The target was a bacterial PhnB-like domain-containing protein, possibly a single domain of a larger chain.

Target sequence: MAYDVPGAQSYDAGDKPVFVSVRGTDGDEITAYWKGLSQGATVVQDLAPAGWSPLYGMLKDRFGVTWVLDVTG

The binder was an antibody Fv, with a heavy chain (HC) and a light chain (LC).

Starting design: VH: QVQLQESGPGLVAPSQSLSITCTVSGFSLTKYNVNWVRQPPGKGLEWLGMISKKGSTSYNSALKSRLSISKDNSKSQVFLKMNSLHTDDTARYYCARLKNLAADYWGQGTTLTVSS VL: DIVLTQSPASLSASVGETVTITCRASGNIGYHLAWYQQKQGKSPQLLVYYALRLADGVPSRFSGSGSGTQYSLKINSLQPDDFGSYYCQHLYDSPYTFGGGTKLEIK

The site combined a helix and its acidic start (D26, G27, D28, E29, T31, K35) with a largely nonpolar loop and strand (A48 to L55). Binder residues are labelled HC or LC and numbered sequentially along each chain, rather than by an antibody scheme; unlabelled residues belong to the target.

All structures and outcomes here were computed, and no affinity was measured. Each mutant was built on and compared with the reference, the best design up to that point.

## Mutant 1: LC Y96->K

LC Y96, in CDR-L3, had no steady contact with the target. Lysine was predicted to be tolerated, with binding about unchanged, and was not kept. It formed a salt bridge with D28, whose benefit may have been offset by the cost of stripping water from the charges.

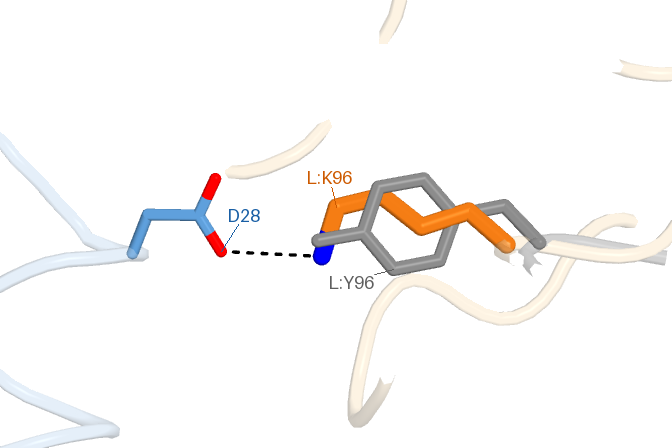
LC Y96->K is shown near D28, with the old side chain gray, the new one orange and target residues blue, as in all close-ups. The close-ups each come from a single predicted structure, whose polar contacts are dashed; the text counts only contacts that most of the models share.

## Mutant 2: LC Y92->D

LC Y92, also in CDR-L3, packed against K35 and hydrogen-bonded to it through its own backbone. The mutant was predicted to bind more weakly and was dropped. It could not be placed reliably on the target. Aspartate complements lysine in charge, but in this background that may not have made up for the lost ring.

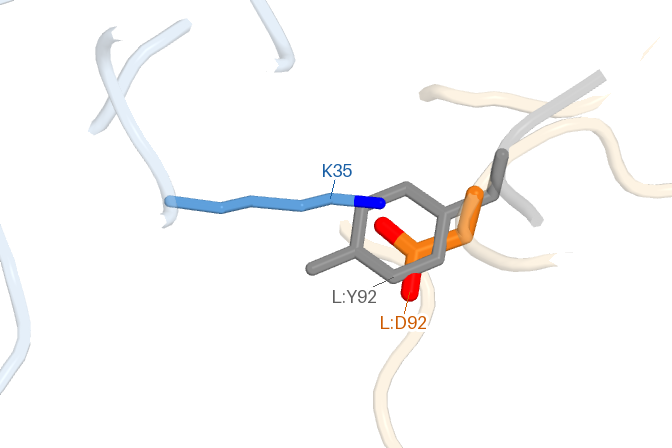
LC Y92->D is shown with K35.

## Mutant 3: LC Y31->I + LC Y50->R

LC Y31 in CDR-L1 rested on A48 and P49, and LC Y50 in CDR-L2 on P54 and L55. Predicted binding was weaker, so the starting design remained the reference. No dependable binding arrangement emerged. Aromatic rings sit well against prolines, and losing either could have been responsible.

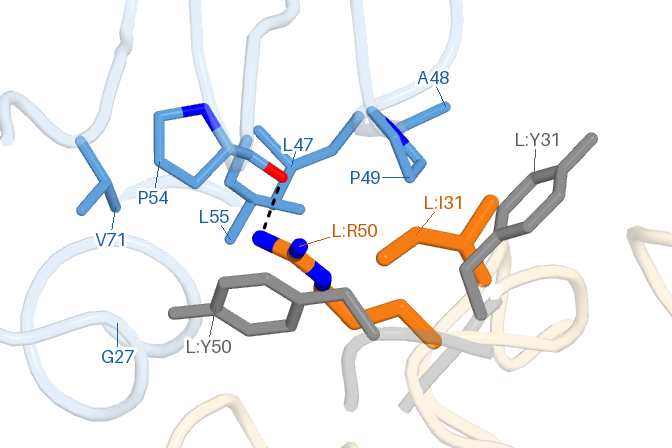
LC Y31->I + LC Y50->R is shown with A48, P49, P54 and L55.

## Mutant 4: HC L101->Q

HC L101, in CDR-H3, lay against G27 and D28. The mutant was predicted to bind more tightly and became the reference. Glutamine preserved that packing and added a hydrogen bond to D28. Its neutral amide probably suited a partly covered carboxylate better than leucine, which offers no hydrogen-bond donor in its side chain.

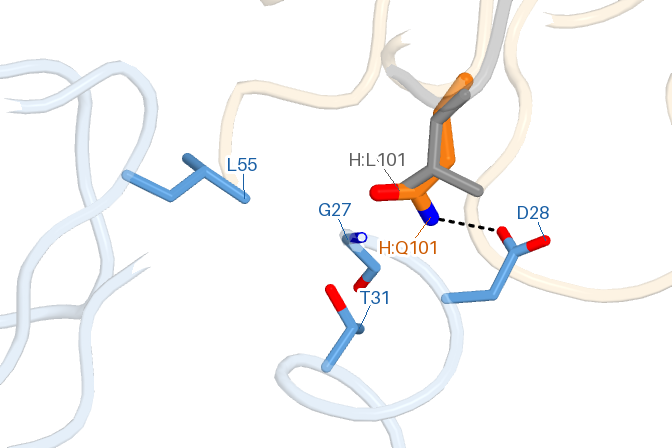
HC L101->Q is shown with G27, D28, T31 and L55.

## Mutant 5: LC R53->H + LC Y96->K

LC R53, in CDR-L2, touched P54 and hydrogen-bonded to the A50 backbone, while LC Y96 had no steady partner. The pair was predicted to be advantageous, and both substitutions were carried forward.

LC H53 lay against P49 and P54 and hydrogen-bonded to the backbone of S53 and P54. LC K96 paired with D28. Elsewhere, HC N33 gained a hydrogen bond to D26, HC Q101 bonded to the G27 backbone, and HC N100 met P54. Since the lysine alone had been neutral in an earlier background, the histidine's fit to the loop may have mattered, but it was not tested separately.

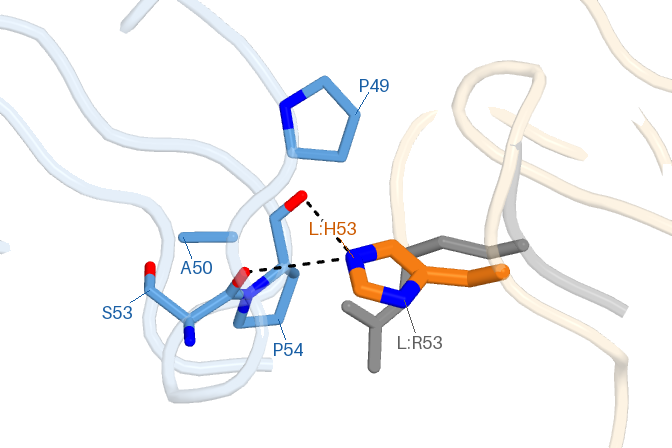
LC R53->H is shown with P49, A50, S53 and P54.

## Mutant 6: HC Q101->E

HC Q101 now packed against G27 and D28 and hydrogen-bonded to D28, T31 and the G27 backbone. Glutamate was predicted to be severely damaging and was rejected. It retained the packing and bonded to the D28 backbone, but brought a negative charge close to that aspartate. HC N33 also lost D26. With the shape barely altered, repulsion and the missing amide donor were the likely causes.

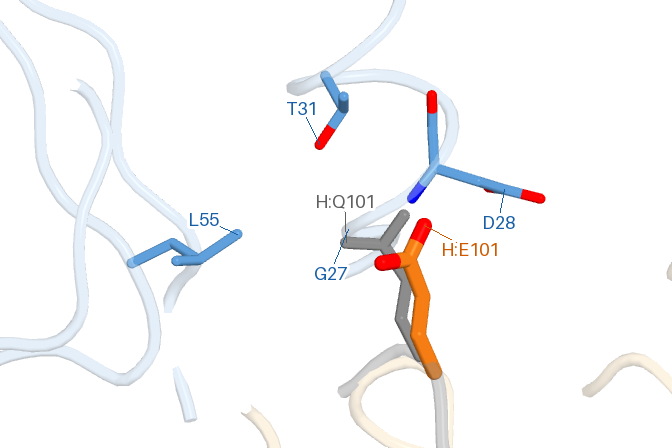
HC Q101->E is shown with G27, D28, T31 and L55.

## Mutant 7: HC M50->K + LC Y92->D

HC M50, in CDR-H2, only grazed D28. LC Y92 rested on T31 and K35, with its backbone bonded to K35. Predicted binding was stronger, and this mutant became the reference.

HC K50 formed a salt bridge with D28, LC D92 formed one with K35, and HC K53 gained a hydrogen bond to T25. The aspartate had been unfavorable alone in the starting design. Better anchoring may now have let it pair usefully, or the lysine may have outweighed its cost.

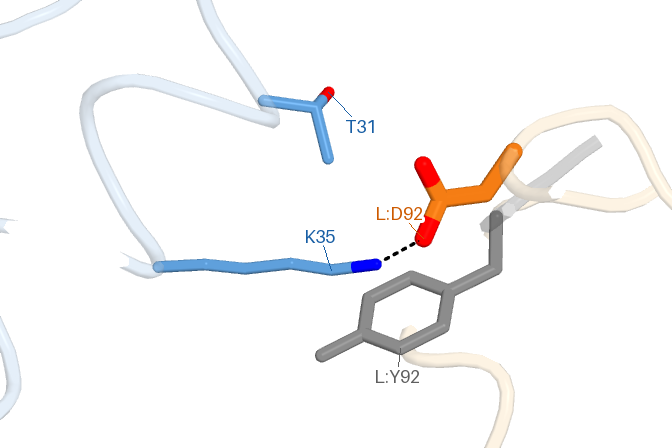
LC Y92->D is shown with T31 and K35.

## Mutant 8: HC L98->Q

HC L98, in CDR-H3, made no lasting contact with the target. Glutamine was predicted to strengthen binding and joined the reference. It hydrogen-bonded to D28, although HC K53 stopped packing against D26. The gain probably came from giving D28 another partner without adding charge.

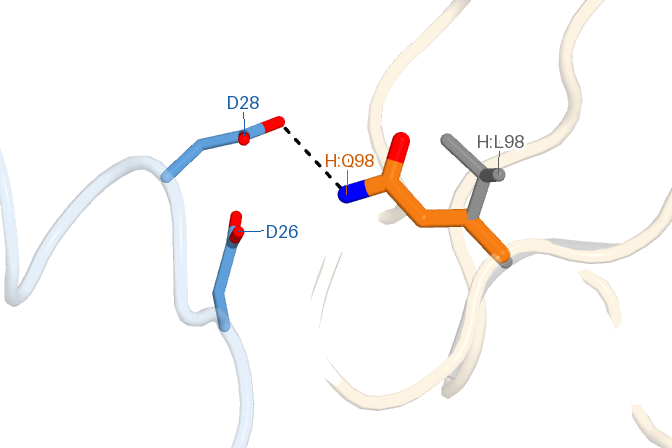
HC L98->Q is shown with D26 and D28.

## Mutant 9: HC Q101->L

This reversion removed the amide that bonded to G27, D28 and T31. The mutant was predicted to bind far more weakly and was discarded. Its position on the target was uncertain. Leucine had been workable in the starting design, which suggested that the remodelled interface had come to depend on the glutamine.

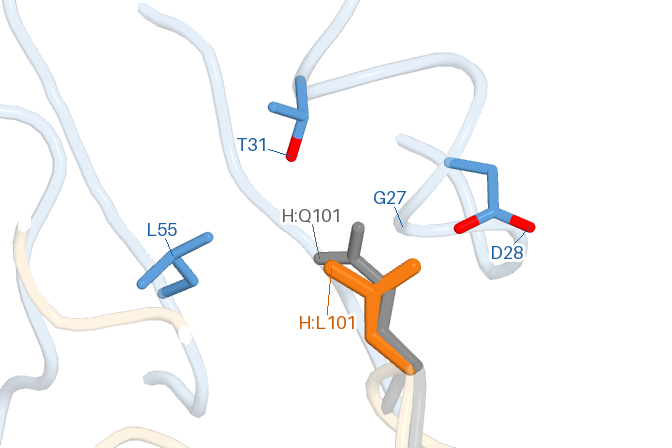
HC Q101->L, laid onto the reference pose, is shown with G27, D28, T31 and L55.

## Mutant 10: HC Q101->L + LC K96->Y

These reversions replaced HC Q101, which bonded to the start of the helix, and LC K96, which paired with D28. Predicted binding was much weaker, and neither was kept. Again the model found no convincing placement. The leucine alone had been enough for such a loss, so little could be inferred about the tyrosine.

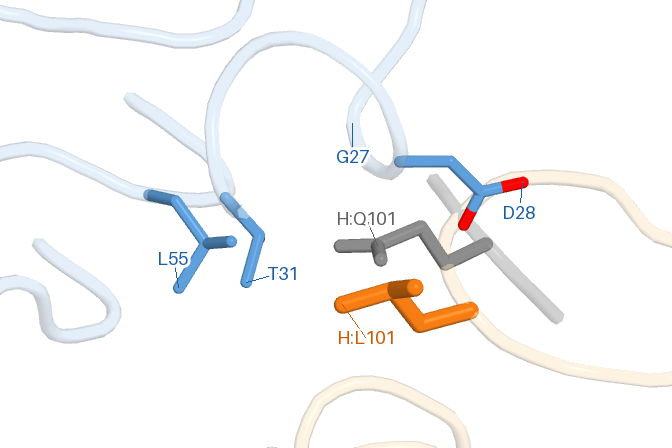
HC Q101->L is shown with G27, D28, T31 and L55.

## Mutant 11: HC Q98->K

HC Q98 hydrogen-bonded to D28. Lysine was predicted to be highly damaging, leaving the reference unchanged. HC K98 made a salt bridge with D28, but HC K50 lost its own. HC N33 also lost D26, and HC K53 switched from T25 to a salt bridge with D26. With HC K50 and LC K96 already there, another positive charge probably overcrowded the space around D28.

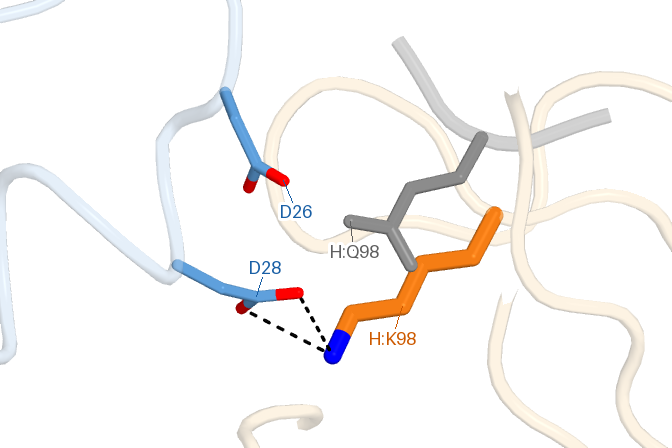
HC Q98->K is shown with D26 and D28.

## Mutant 12: LC Y31->H + LC L91->Q

LC Y31 covered A48 and P49, while LC L91 in CDR-L3 just brushed D28. The mutant was predicted to bind more weakly and was set aside. LC H31 touched D46 and A48 but not P49, and LC Q91 remained marginal to D28. LC Y50 gained P49, but both it and HC N100 lost P54, and HC K99 lost G73. Poorer coverage of the loop was a plausible cause, though neither substitution was isolated.

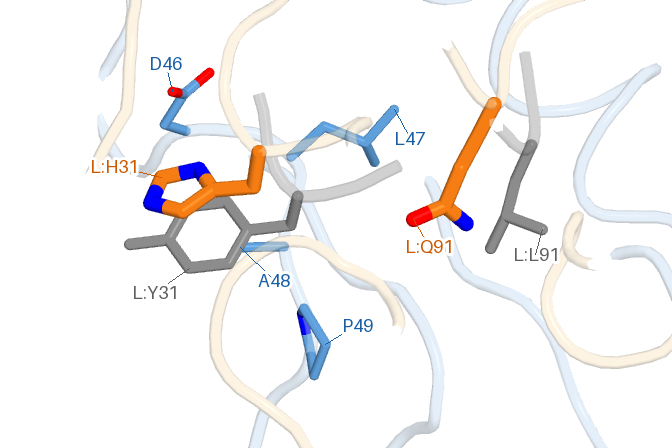
LC Y31->H + LC L91->Q is shown with D46, L47, A48 and P49.

## Mutant 13: LC Y50->W

LC Y50 sat against P54 and L55. With tryptophan, predicted binding was far weaker, so the tyrosine stayed. The larger ring also reached G27 and V71, but the binder shifted on the target. Despite some new contacts, HC K50 lost D28, HC N33 lost D26 and HC K53 lost T25. The extra bulk seemed to push the polar contacts out of alignment.

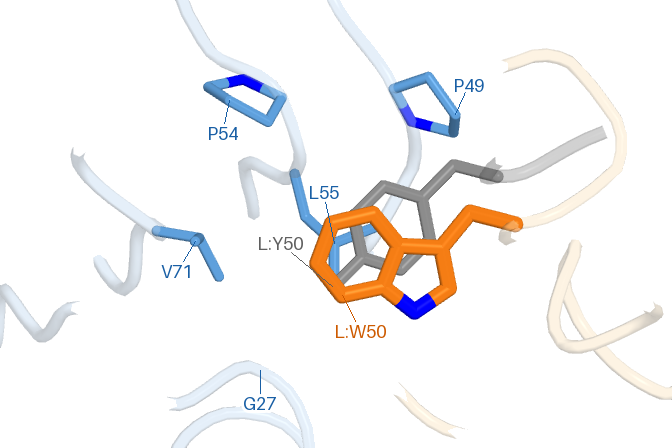
LC Y50->W is shown with G27, P49, P54, L55 and V71.

## Mutant 14: HC N33->F + LC H53->F

HC N33, in CDR-H1, hydrogen-bonded to D26. LC H53 packed against P49 and P54 and bonded to the loop backbone. The pair was predicted to be very damaging and was not adopted. No reliable complex was obtained. Phenylalanine's side chain could supply the hydrogen bonds at neither position, though which loss mattered more was unresolved.

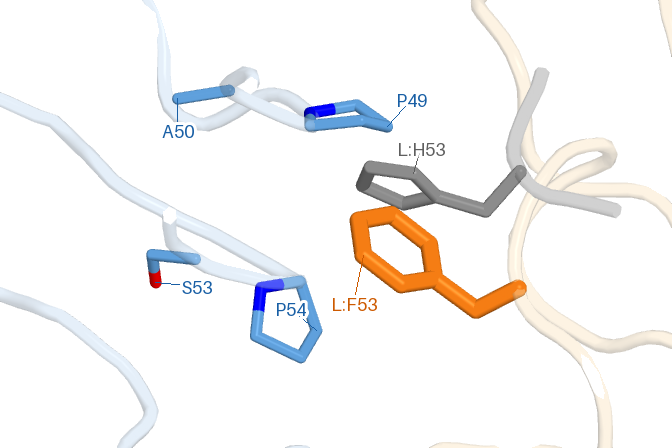
LC H53->F is shown with P49, A50, S53 and P54.

## Mutant 15: HC N100->V + LC H32->S

HC N100 in CDR-H3 touched P54, and LC H32 in CDR-L1 both packed against and hydrogen-bonded to T31. This mutant was predicted to bind much more weakly and was dropped.

HC V100 met V71 and made a backbone-to-backbone hydrogen bond with G27, while HC Q101 lost its bond to G27 and HC K99 left G73. LC S32 had no steady contact, probably being too short. Either the rearranged CDR-H3 or the loss at T31 could have explained the result.

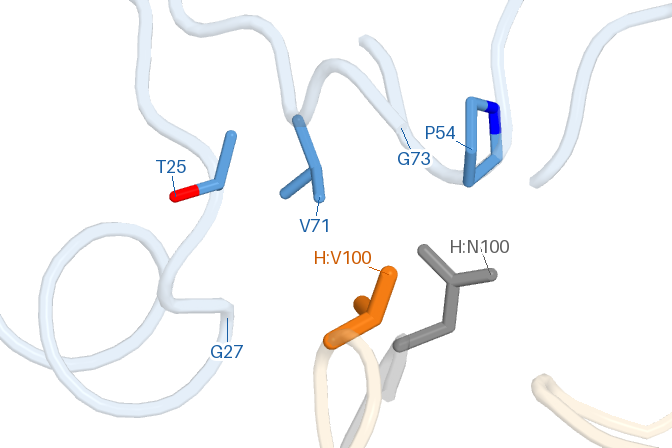
HC N100->V is shown with G27, P54 and V71.

## Mutant 16: LC H53->R + LC K96->Y

LC H53 gripped the loop at P49, S53 and P54, and LC K96 paired with D28. Reverting both made predicted binding far weaker, and the reference stood.

LC R53 still touched the prolines but bonded to the A50 backbone instead, and LC Y96 scarcely reached D28. HC N33 lost D26, while HC K53 traded T25 for salt bridges with D26 and E29. The result supported the value of the histidine and lysine as a pair, without separating them.

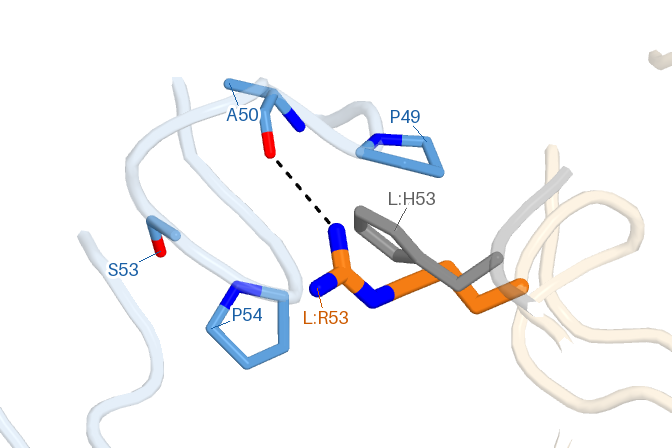
LC H53->R is shown with P49, A50, S53 and P54.

## Mutant 17: HC N33->Y

HC N33 hydrogen-bonded to D26. Tyrosine was predicted to be tolerated, with no clear gain, and was not carried forward. It kept a hydrogen bond to D26 and packed against D26 and D28. That benefit was perhaps cancelled as HC K54 lost E29, LC K96 lost D28 and HC K53 lost T25.

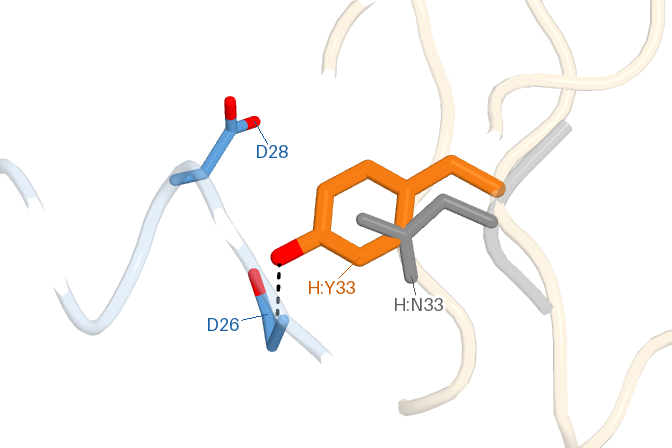
HC N33->Y is shown with D26 and D28.

## Mutant 18: LC Y50->R

This substitution replaced the ring lying on P54 and L55. The mutant was predicted to bind far more weakly and was rejected. It could not be positioned with confidence. A flexible, charged side chain probably suited this nonpolar patch poorly, and may also have contributed to the outcome of mutant 3.

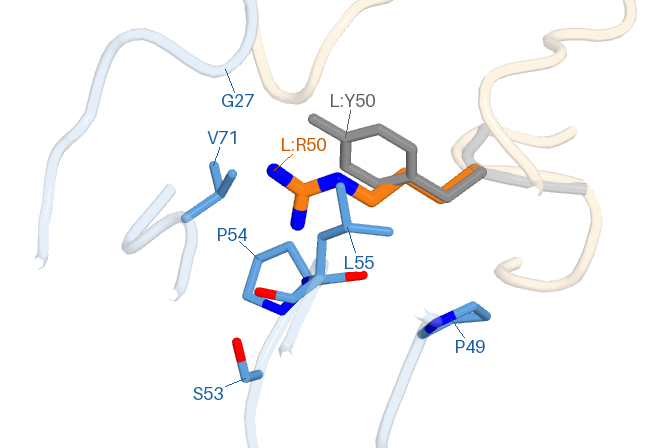
LC Y50->R, laid onto the reference pose, is shown with P49, P54, L55 and V71.

## What the predictions favored

The best design was mutant 8, which carried HC M50->K + HC L98->Q + HC L101->Q + LC R53->H + LC Y92->D + LC Y96->K. It was predicted to bind far more tightly than the start, with a confidently modelled interface.

Final design: VH: QVQLQESGPGLVAPSQSLSITCTVSGFSLTKYNVNWVRQPPGKGLEWLGKISKKGSTSYNSALKSRLSISKDNSKSQVFLKMNSLHTDDTARYYCARQKNQAADYWGQGTTLTVSS VL: DIVLTQSPASLSASVGETVTITCRASGNIGYHLAWYQQKQGKSPQLLVYYALHLADGVPSRFSGSGSGTQYSLKINSLQPDDFGSYYCQHLDDSPKTFGGGTKLEIK

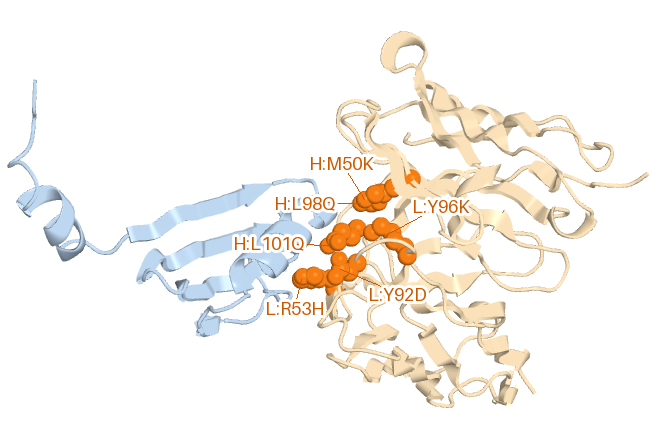
The final complex is shown with the target pale blue, the binder pale orange and the side chains that differ from the start as orange spheres.

The predictions favored surrounding D28 with a balance of charged and neutral donors: lysines at HC 50 and LC 96, and glutamines at HC 98 and HC 101. The glutamines had the clearest support, each being advantageous as a single substitution. Around them, the preferred design placed a hydrogen-bonding side chain at HC 33 for D26, lysine at HC 54 for E29 and histidine at LC 32 for T31. Aspartate at LC 92 paired with K35, but was favorable only as part of a combination.

On the proline-containing loop and L55, the predictions favored rings of the right size: tyrosine at LC 50 and, on the evidence of paired substitutions, tyrosine at LC 31 and histidine at LC 53. They argued against an acid or leucine at HC 101, a further lysine at HC 98, and tryptophan or arginine at LC 50. New contacts tended to be a poor trade when they displaced the polar network around D26 and D28.